The target was the NADP-dependent 3-alpha-hydroxycholanate dehydrogenase from Bacteroidota, represented by this sequence: MEIKNVKAIITGGTTGIGYEIASQLLKEGAEVVICGRNEETVGKAYATLGSKGIAADVSNEQDVIRLFDYAVKEMDTVNVLINNAGIGGTFEELANTDVKDFQKVWEINVKGLFLAGKEAAKIFKENDYGNIINIGSTAALKGFAKGSSYVASKFAVSGLTECWRAELRPHNVRVMQVNPSEVITPFYEKMGWTPQNIEKKLKPEQIAHTVVAMLKMNDVGFIPDAAVWATNPW

The starting binder was a nanobody of 118 residues: EVQLVESGGGLVQPGGSLTLSCAASGFTGINILLAWYRQAPGKKRELVAGIANDGDTYYMDSVKGRFTISRDNAKNSVYLQMNSLRAEDTAVYYCAALDLDEDTEIYWGQGTLVTVSS

Backbone model:
Amino acid sequence: MEIKNVKAIITGGTTGIGYEIASQLLKEGAEVVICGRNEETVGKAYATLGSKGIAADVSNEQDVIRLFDYAVKEMDTVNVLINNAGIGGTFEELANTDVKDFQKVWEINVKGLFLAGKEAAKIFKENDYGNIINIGSTAALKGFAKGSSYVASKFAVSGLTECWRAELRPHNVRVMQVNPSEVITPFYEKMGWTPQNIEKKLKPEQIAHTVVAMLKMNDVGFIPDAAVWATNPW
Amino acid sequence: EVQLVESGGGLVQPGGSLTLSCAASGFTGINILLAWYRQAPGKKRELVAGIANDGDTYYMDSVKGRFTISRDNAKNSVYLQMNSLRAEDTAVYYCAALDLDEDTEIYWGQGTLVTVSS
């Protein structure tokens, strides 16, 4: 699609990958609504970007409905959903994993993504057009020690992506997933921390570049899945 | 409500040691980043040391080898062991926290004064 025609909701758009996707889309003439859970950080983020934004907890269905109602009011419609909101949880050995931490990861990474996808699907089926990009992880493809909560949630995202792709493709909806390797966390920027070898580490801008490229593909086709790795982050 | 309560500040001679403590409470997330900042009179607040959720640490160059940050996840507490103190370490020290799960602003404690003087 042409980026100037994009009317996007980006979940988790206040920092990191989501923020950078919003920034790159806006530079090319898109309209964007971002969300995040904290009202103060959302307000600062969209003021800096020149986008629109609203505080919303993606794991709360009424918040997601309100997010989509707001976005339709502000942009007249929605034609792109970027499901980026997510958390890593605590990486603990299986025997030491707190069930509440496990559940919290699922509520954000899986339920939240599902709730946003559900509202987007309603609009996209009515319009017979849309794009969904789910931000996954290399953890969506392979498990690792101490990864039970995070890995399970990211594998579930891959399952949902495949289900939605099969269901929505007849309605001219492109459902895609991006699987980054480790990206520099927004924590270092907020805290003033500058890690060593920062120039070699995968950054949100590479992920955003990939997302924008996937949207730019002519609507005759789409890129179902993309993996993005740091070349040599060590 | 998020609360950060510092303790352990005081007057100490050059070359001395001091341990700062911070009790953190009221977070709804599970990934909490903890750090110590300081602000000397007439200076900007600066990051002294940080400890990430995975135990990775950061130290500003002037404190490396002298200061050690640690955390107790069971108590949600962060500590700064300050050794070989110098007059230039005199500042108000602030405990700081960032809830990565809730994507908040940085939460700040009230500060504790450390004075390094003969």

Residues are numbered sequentially along each chain, not by an antibody scheme. All structures and outcomes here were computed rather than measured.

The site on the target had three main parts. Helical Phe187, Tyr188, Lys190 and Met191 formed a largely hydrophobic patch with nearby Trp193. A loop from Ile87 to Glu92 offered exposed backbone at Gly88 and Gly89. A polar edge included Thr14, Arg37, Glu40, Thr41 and Lys44. Of the nanobody's binding loops, CDR1 met the glycine loop and CDR3 reached the polar edge, while both joined CDR2 and the framework at the patch.

Step 1 was A35F. Relative to the starting design, it probably bound worse. The binder's Ala35, in CDR1, had only grazed target Met191, and with phenylalanine the complex could not be modelled reliably. A ring may have been too large for the space, since a light contact need not mean that there is room to fill. Alanine stayed.

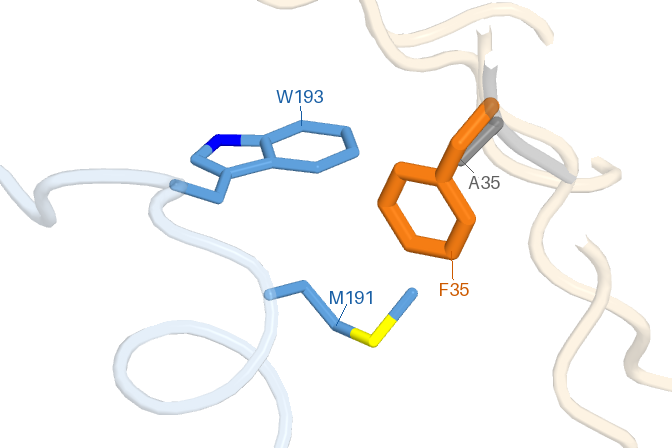
A35F is shown beside target Met191 and Trp193, with the old side chain gray, the new one orange and target residues blue. In every panel, a dashed line is a polar contact in that particular model; only those that persist from model to model count as bonds in the text.

In step 2, predicted affinity after T57I+E105D stood above that of the starting design. In CDR2, isoleucine at 57 brushed target Trp193 just as threonine had. In CDR3, Asp105 kept the glutamate's salt bridge to target Lys44 and remained near the like charge of Glu40, but the shorter side chain no longer rested on Thr41. These contacts did not explain the gain, and neither substitution could be credited alone. Both were carried forward.

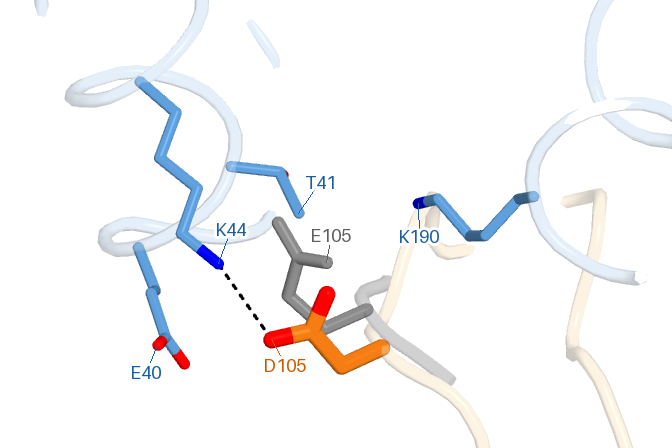
E105D is shown with target Glu40, Thr41, Lys44 and Lys190.

Step 3 made L98F+D105N, and computed affinity for the target was greatly reduced from that of the best design so far. The binder's Leu98, in CDR3, had nestled against target Phe187, Lys190 and Met191, while its Asp105 paired with target Lys44. The variant had no dependable placement. Crowding by the ring or loss of the negative charge could have been responsible, and both substitutions were dropped.

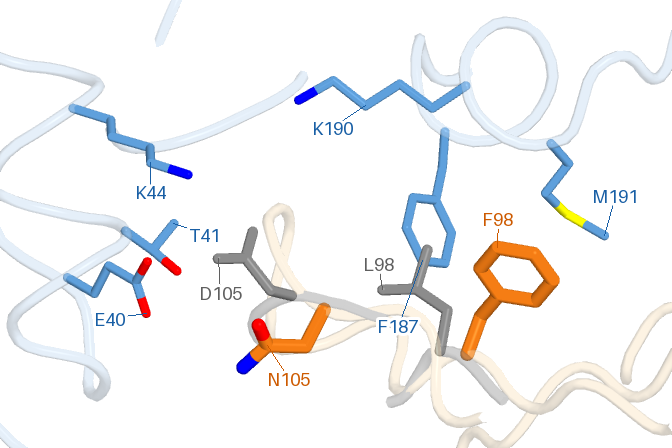
L98F+D105N is shown with target Glu40, Thr41, Lys44, Phe187, Lys190 and Met191.

Step 4, D101S, brought essentially no change in predicted binding from the best design so far. The binder's Asp101, in CDR3, had lain against target Ile87 and used its backbone to hydrogen-bond to Arg37. Serine only skimmed both. Elsewhere the binder gained contacts with target Gly88 and Phe91 and lost some packing on Gly89 and Arg37, so the changes may have cancelled. Aspartate was retained.

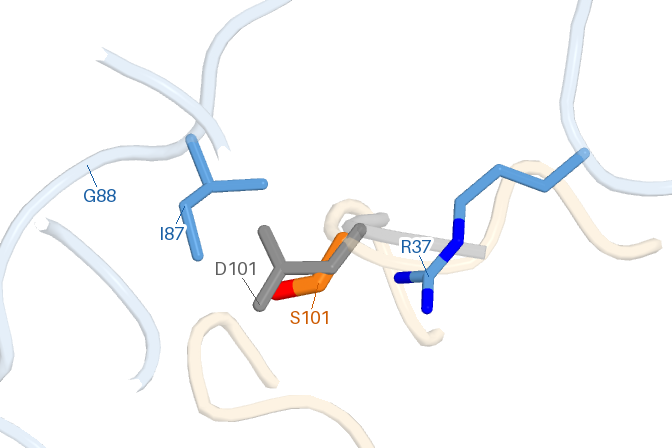
D101S is shown with target Arg37, Ile87 and Gly88.

In step 5, D56M+D105G was likely a large setback. The binder's Asp56, in CDR2, had leaned on target Trp193, and its Asp105 had formed the salt bridge to target Lys44. No trustworthy complex emerged once both acids were gone. Glycine cannot form a salt bridge and may have loosened CDR3, but its effect could not be separated from that of methionine. Neither was kept.

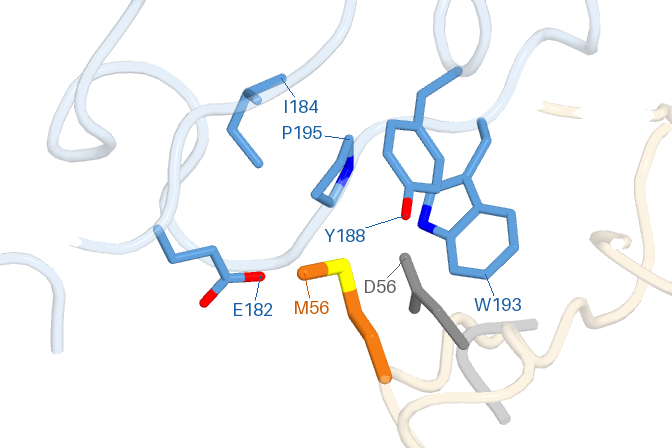
D56M is shown with target Glu182, Ile184, Tyr188, Trp193 and Pro195.

In step 6, the binder bearing N31S+I106E was predicted to engage the target more tightly than the best design so far. In that design, CDR1 residue Asn31 simply lay against target Gly89, whereas Ser31 hydrogen-bonded to its backbone. A short hydroxyl side chain suits a glycine loop, where the main chain can be approached closely. In CDR3, Ile106 had covered target Lys190 and Met191, while Glu106 hardly reached Lys190. Contacts also shifted elsewhere, with binder Ile30 meeting target Lys104 and binder Tyr37 losing its packing on target Met191. The pair went forward together.

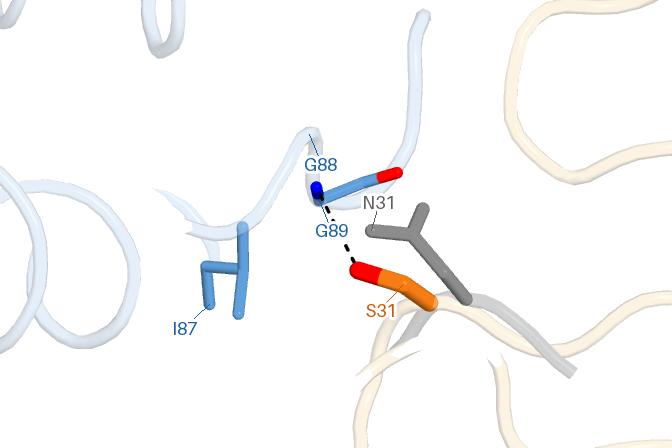
N31S is shown with target Ile87, Gly88 and Gly89.

Step 7 was the reversal S31N. Relative to the best design so far, it probably bound far worse. It removed the serine that bonded to the backbone of target Gly89, and the binder could no longer be placed with confidence. This isolated position 31: at least alongside the binder's Glu106, serine was strongly preferred, perhaps because the larger amide fitted less easily against the loop. Ser31 stayed.

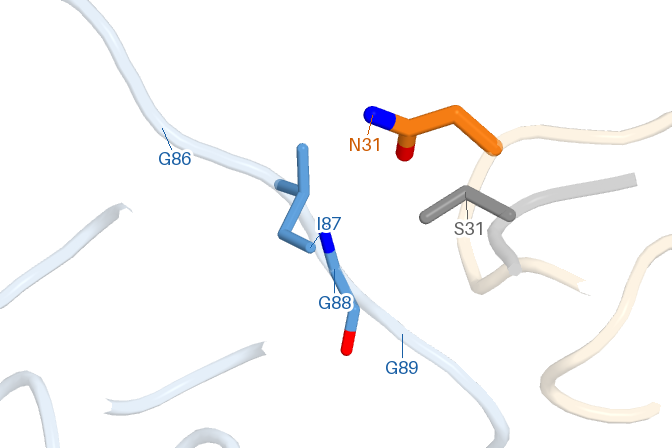
S31N, laid onto the earlier design's pose, is shown with target Gly86, Ile87, Gly88 and Gly89.

In step 8, modelled affinity after G50P+D103M stood far below that of the best design so far. Gly50 in CDR2 had sat at the fringe of target Trp193, and Asp103 in CDR3 had rested on target Thr15 and Thr41. The new complex was too uncertain to interpret. Proline may have strained the backbone at 50, or methionine may have suited the polar edge poorly. Both were discarded.

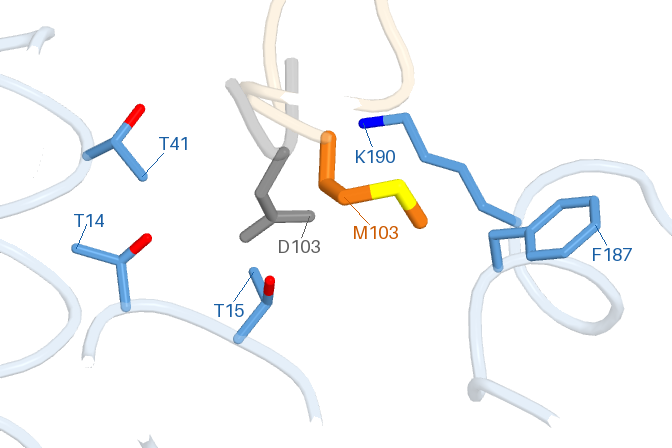
D103M is shown with target Thr14, Thr15, Thr41, Phe187 and Lys190.

Step 9 was the reversal E106I, after which predicted affinity for the target improved. Where glutamate had scarcely met target Lys190, isoleucine again packed against Lys190 and Met191. The binder's Tyr37 also regained its packing on target Met191 as its Leu47 lost that contact, and its Asp103 gained a salt bridge to target Lys190. A nearby lysine does not always call for an acid, because its long hydrocarbon stem also offers a nonpolar surface. Ile106 was carried forward, and the result implied that serine had supplied the gain in step 6.

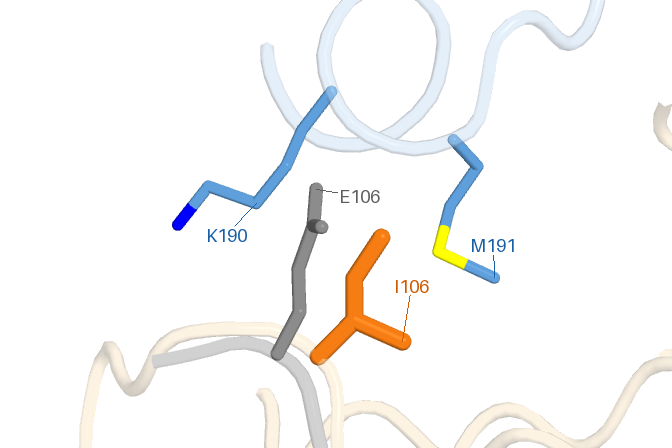
E106I is shown with target Lys190 and Met191.

Step 10, N53L+D56V, was a large predicted regression from the best design so far. Both CDR2 residues had been making hydrogen bonds, Asn53 to the backbone of target Gly89 and Asp56 to target Tyr188. Leucine and valine side chains can make no such bonds, and the variant found no convincing pose. Losing these bonds plausibly outweighed any relief from removing an acid near target Glu182, although neither substitution could be blamed alone. The polar residues stayed.

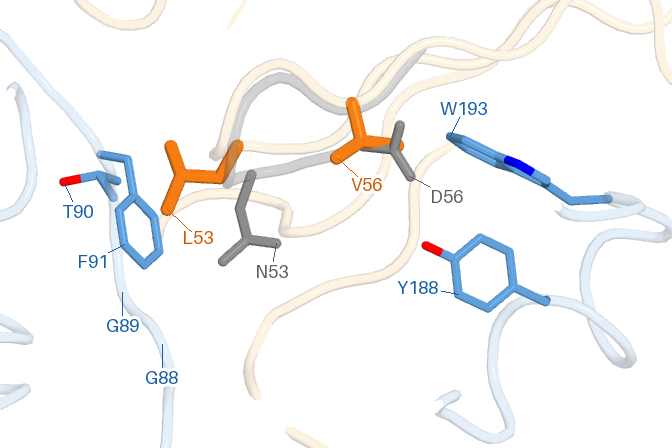
N53L+D56V, laid onto the earlier design's pose, is shown with target Gly88, Gly89, Thr90, Phe91, Tyr188 and Trp193.

In step 11, L33I was likely an improvement. Leu33 in CDR1 had contacted target Phe187, Met191 and Trp193. Isoleucine held on to Phe187 and Met191 but gave up Trp193, against which the binder's Asp56 now settled. The two side chains are the same size but branch at different carbons, so the gain probably came from shape and from how the neighbours fitted around it. Ile33 joined the best design so far.

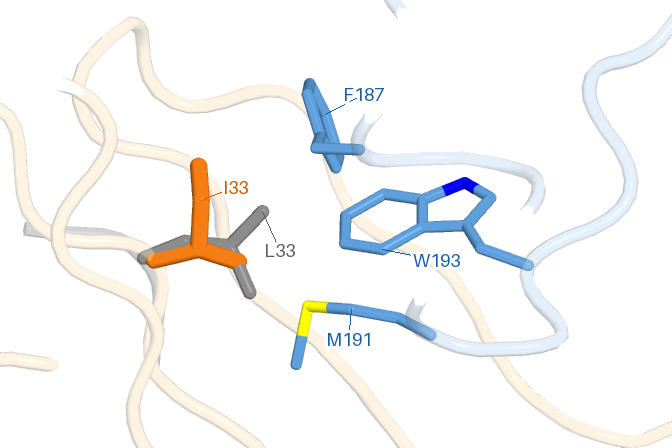
L33I is shown with target Phe187, Met191 and Trp193.

In step 12, the binder bearing I30L was expected to engage the target about as tightly as the best design so far. Ile30 in CDR1 had lain against the target's Ile87, Gly89, Asp101 and Lys104. Leucine kept all but Ile87, and binder Ile33 picked up target Trp193. Branching seemed to matter less here than at position 33, and Ile30 was left in place.

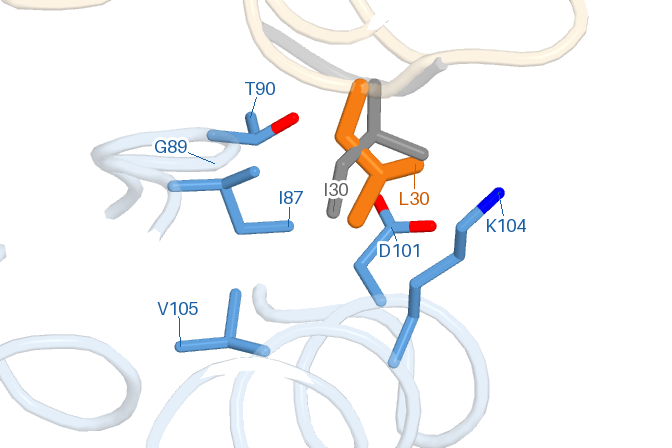
I30L is shown with target Ile87, Gly89, Thr90, Asp101, Lys104 and Val105.

Step 13 was S31D+D56G. Relative to the best design so far, it probably bound much worse. Binder Asp31 lacked serine's hydrogen bond and only grazed target Gly88 and Gly89. Glycine at binder position 56 lost the bond to target Tyr188 and most of the contact with Trp193. A carboxylate is a poor partner for backbone carbonyls, and glycine has no side chain to offer, so either substitution could have contributed. Neither went forward.

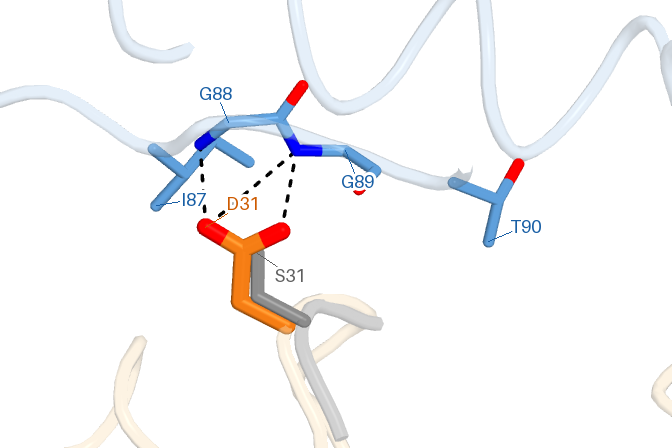
S31D is shown with target Ile87, Gly88, Gly89 and Thr90.

In step 14, computed affinity after L98W stood far below that of the best design so far. Tryptophan met the same target residues as leucine, namely Phe187, Lys190 and Met191, while binder Asp56 lost its packing on target Trp193. The contacts alone hardly accounted for so large a drop. The bulky indole may have wedged the surfaces apart, which would also fit the phenylalanine variant of step 3. Leucine stayed.

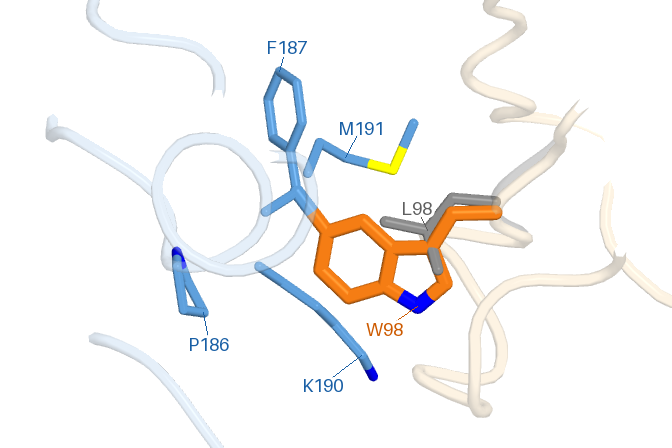
L98W is shown with target Pro186, Phe187, Lys190 and Met191.

Step 15 made D56L+D103F, and predicted affinity for the target was reduced. Binder Leu56 lay against target Tyr188 and Trp193 but lacked aspartate's hydrogen bond to the tyrosine. Binder Phe103 traded contact with target Thr41 and the salt bridge to Lys190 for packing on Thr15, Pro186, Phe187 and Lys190. Although the binder's Asp105 took up a salt bridge to that lysine, the added nonpolar contact apparently did not repay what was lost. Both aspartates were retained.

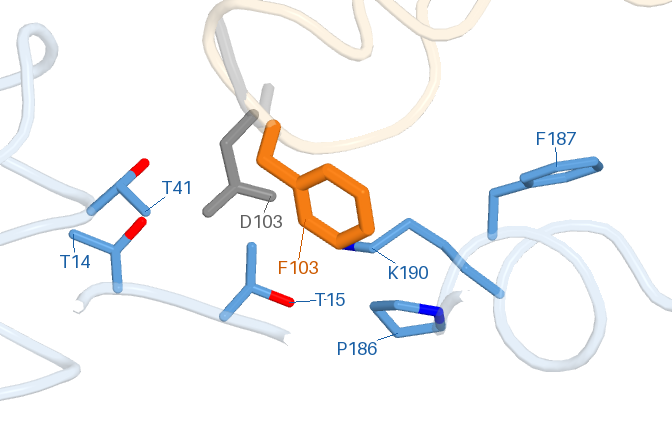
D103F is shown with target Thr14, Thr15, Thr41, Pro186, Phe187 and Lys190.

Step 16, I30V, left modelled binding about level with that of the best design so far. The smaller valine still touched the target's Asp101 and Lys104, gave up Ile87 and Gly89, and hydrogen-bonded through its backbone to Thr90. Binder Asn53 added a backbone-to-backbone bond with target Phe91, and framework Asn73 met target Thr90. These gains may have offset the lost packing. Ile30 again remained.

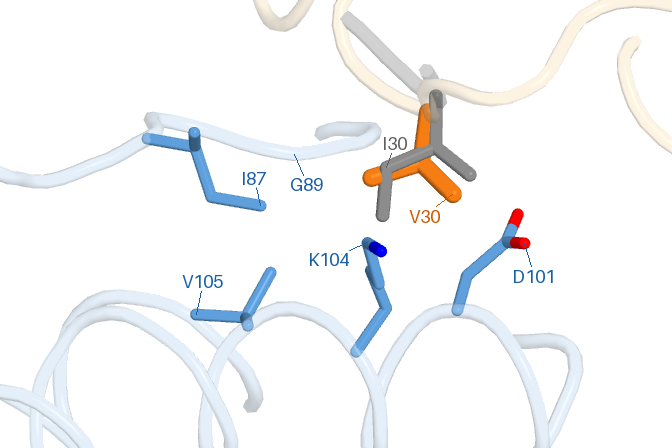
I30V is shown with target Ile87, Gly89, Asp101, Lys104 and Val105.

In step 17, L98A was likely a large setback. Leucine had spanned target Phe187, Lys190 and Met191, whereas alanine only just reached Met191, and binder Asp56 again lost its packing on target Trp193. The short side chain presumably left a hollow over the hydrophobic patch. With both larger and smaller replacements faring badly, position 98 appeared to need a close match in size, and leucine was kept.

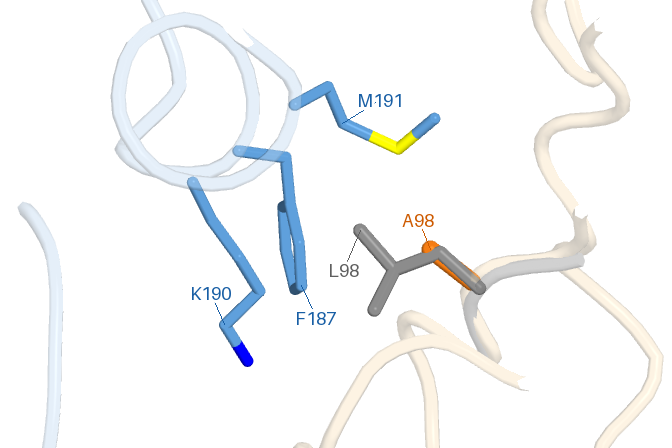
L98A is shown with target Phe187, Lys190 and Met191.

The best design overall was the one from step 11, which differed from the start by N31S+L33I+T57I+E105D. It was predicted to bind far better than the starting design, and its interface was modelled with confidence.

Its sequence was: EVQLVESGGGLVQPGGSLTLSCAASGFTGISIILAWYRQAPGKKRELVAGIANDGDIYYMDSVKGRFTISRDNAKNSVYLQMNSLRAEDTAVYYCAALDLDEDTDIYWGQGTLVTVSS

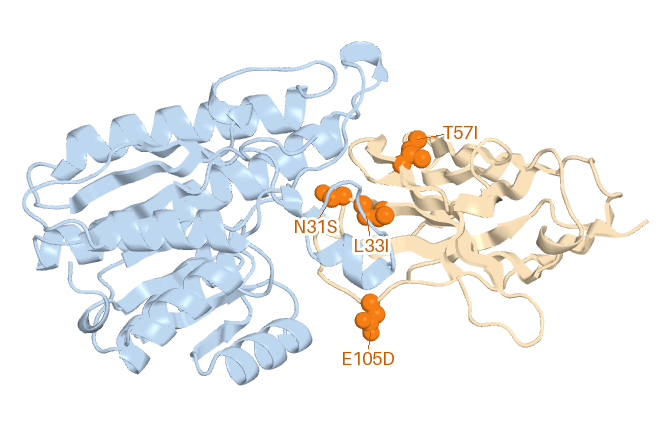
The whole final complex is shown with the target pale blue, the binder pale orange and the side chains that differ from the start as orange spheres.

Against this target, the predictions favored medium-sized aliphatic side chains over Phe187, Met191 and the stem of Lys190. The binder supplied these with leucine at 98 and isoleucine at 33 and 106. Around them, its Leu47 and Tyr58 covered target Trp193, its Leu100 met target Phe187 and its Tyr37 bonded to the backbone of target Met191, though these positions were never varied.

At the target's glycine loop, the predictions favored a small hydrogen-bonding residue at binder position 31, with serine joining Asn53 on the backbone of target Gly89. Binder position 30 accepted isoleucine, leucine or valine, and 101 accepted aspartate or serine. The favored design also had aspartates at 56, facing target Tyr188, at 103, facing target Lys190, and at 105, but the evidence for these, as for the binder's Asn53 and Ile57, came only from paired substitutions.

The clearest things to avoid in the binder were a much larger or smaller residue at 98, phenylalanine at 35, glutamate at 106 and asparagine at 31. Less certainly, the predictions also disfavored aspartate at 31, proline at 50, loss of the acid at 105, and exchanging the polar side chains at 53, 56 and 103 for nonpolar ones.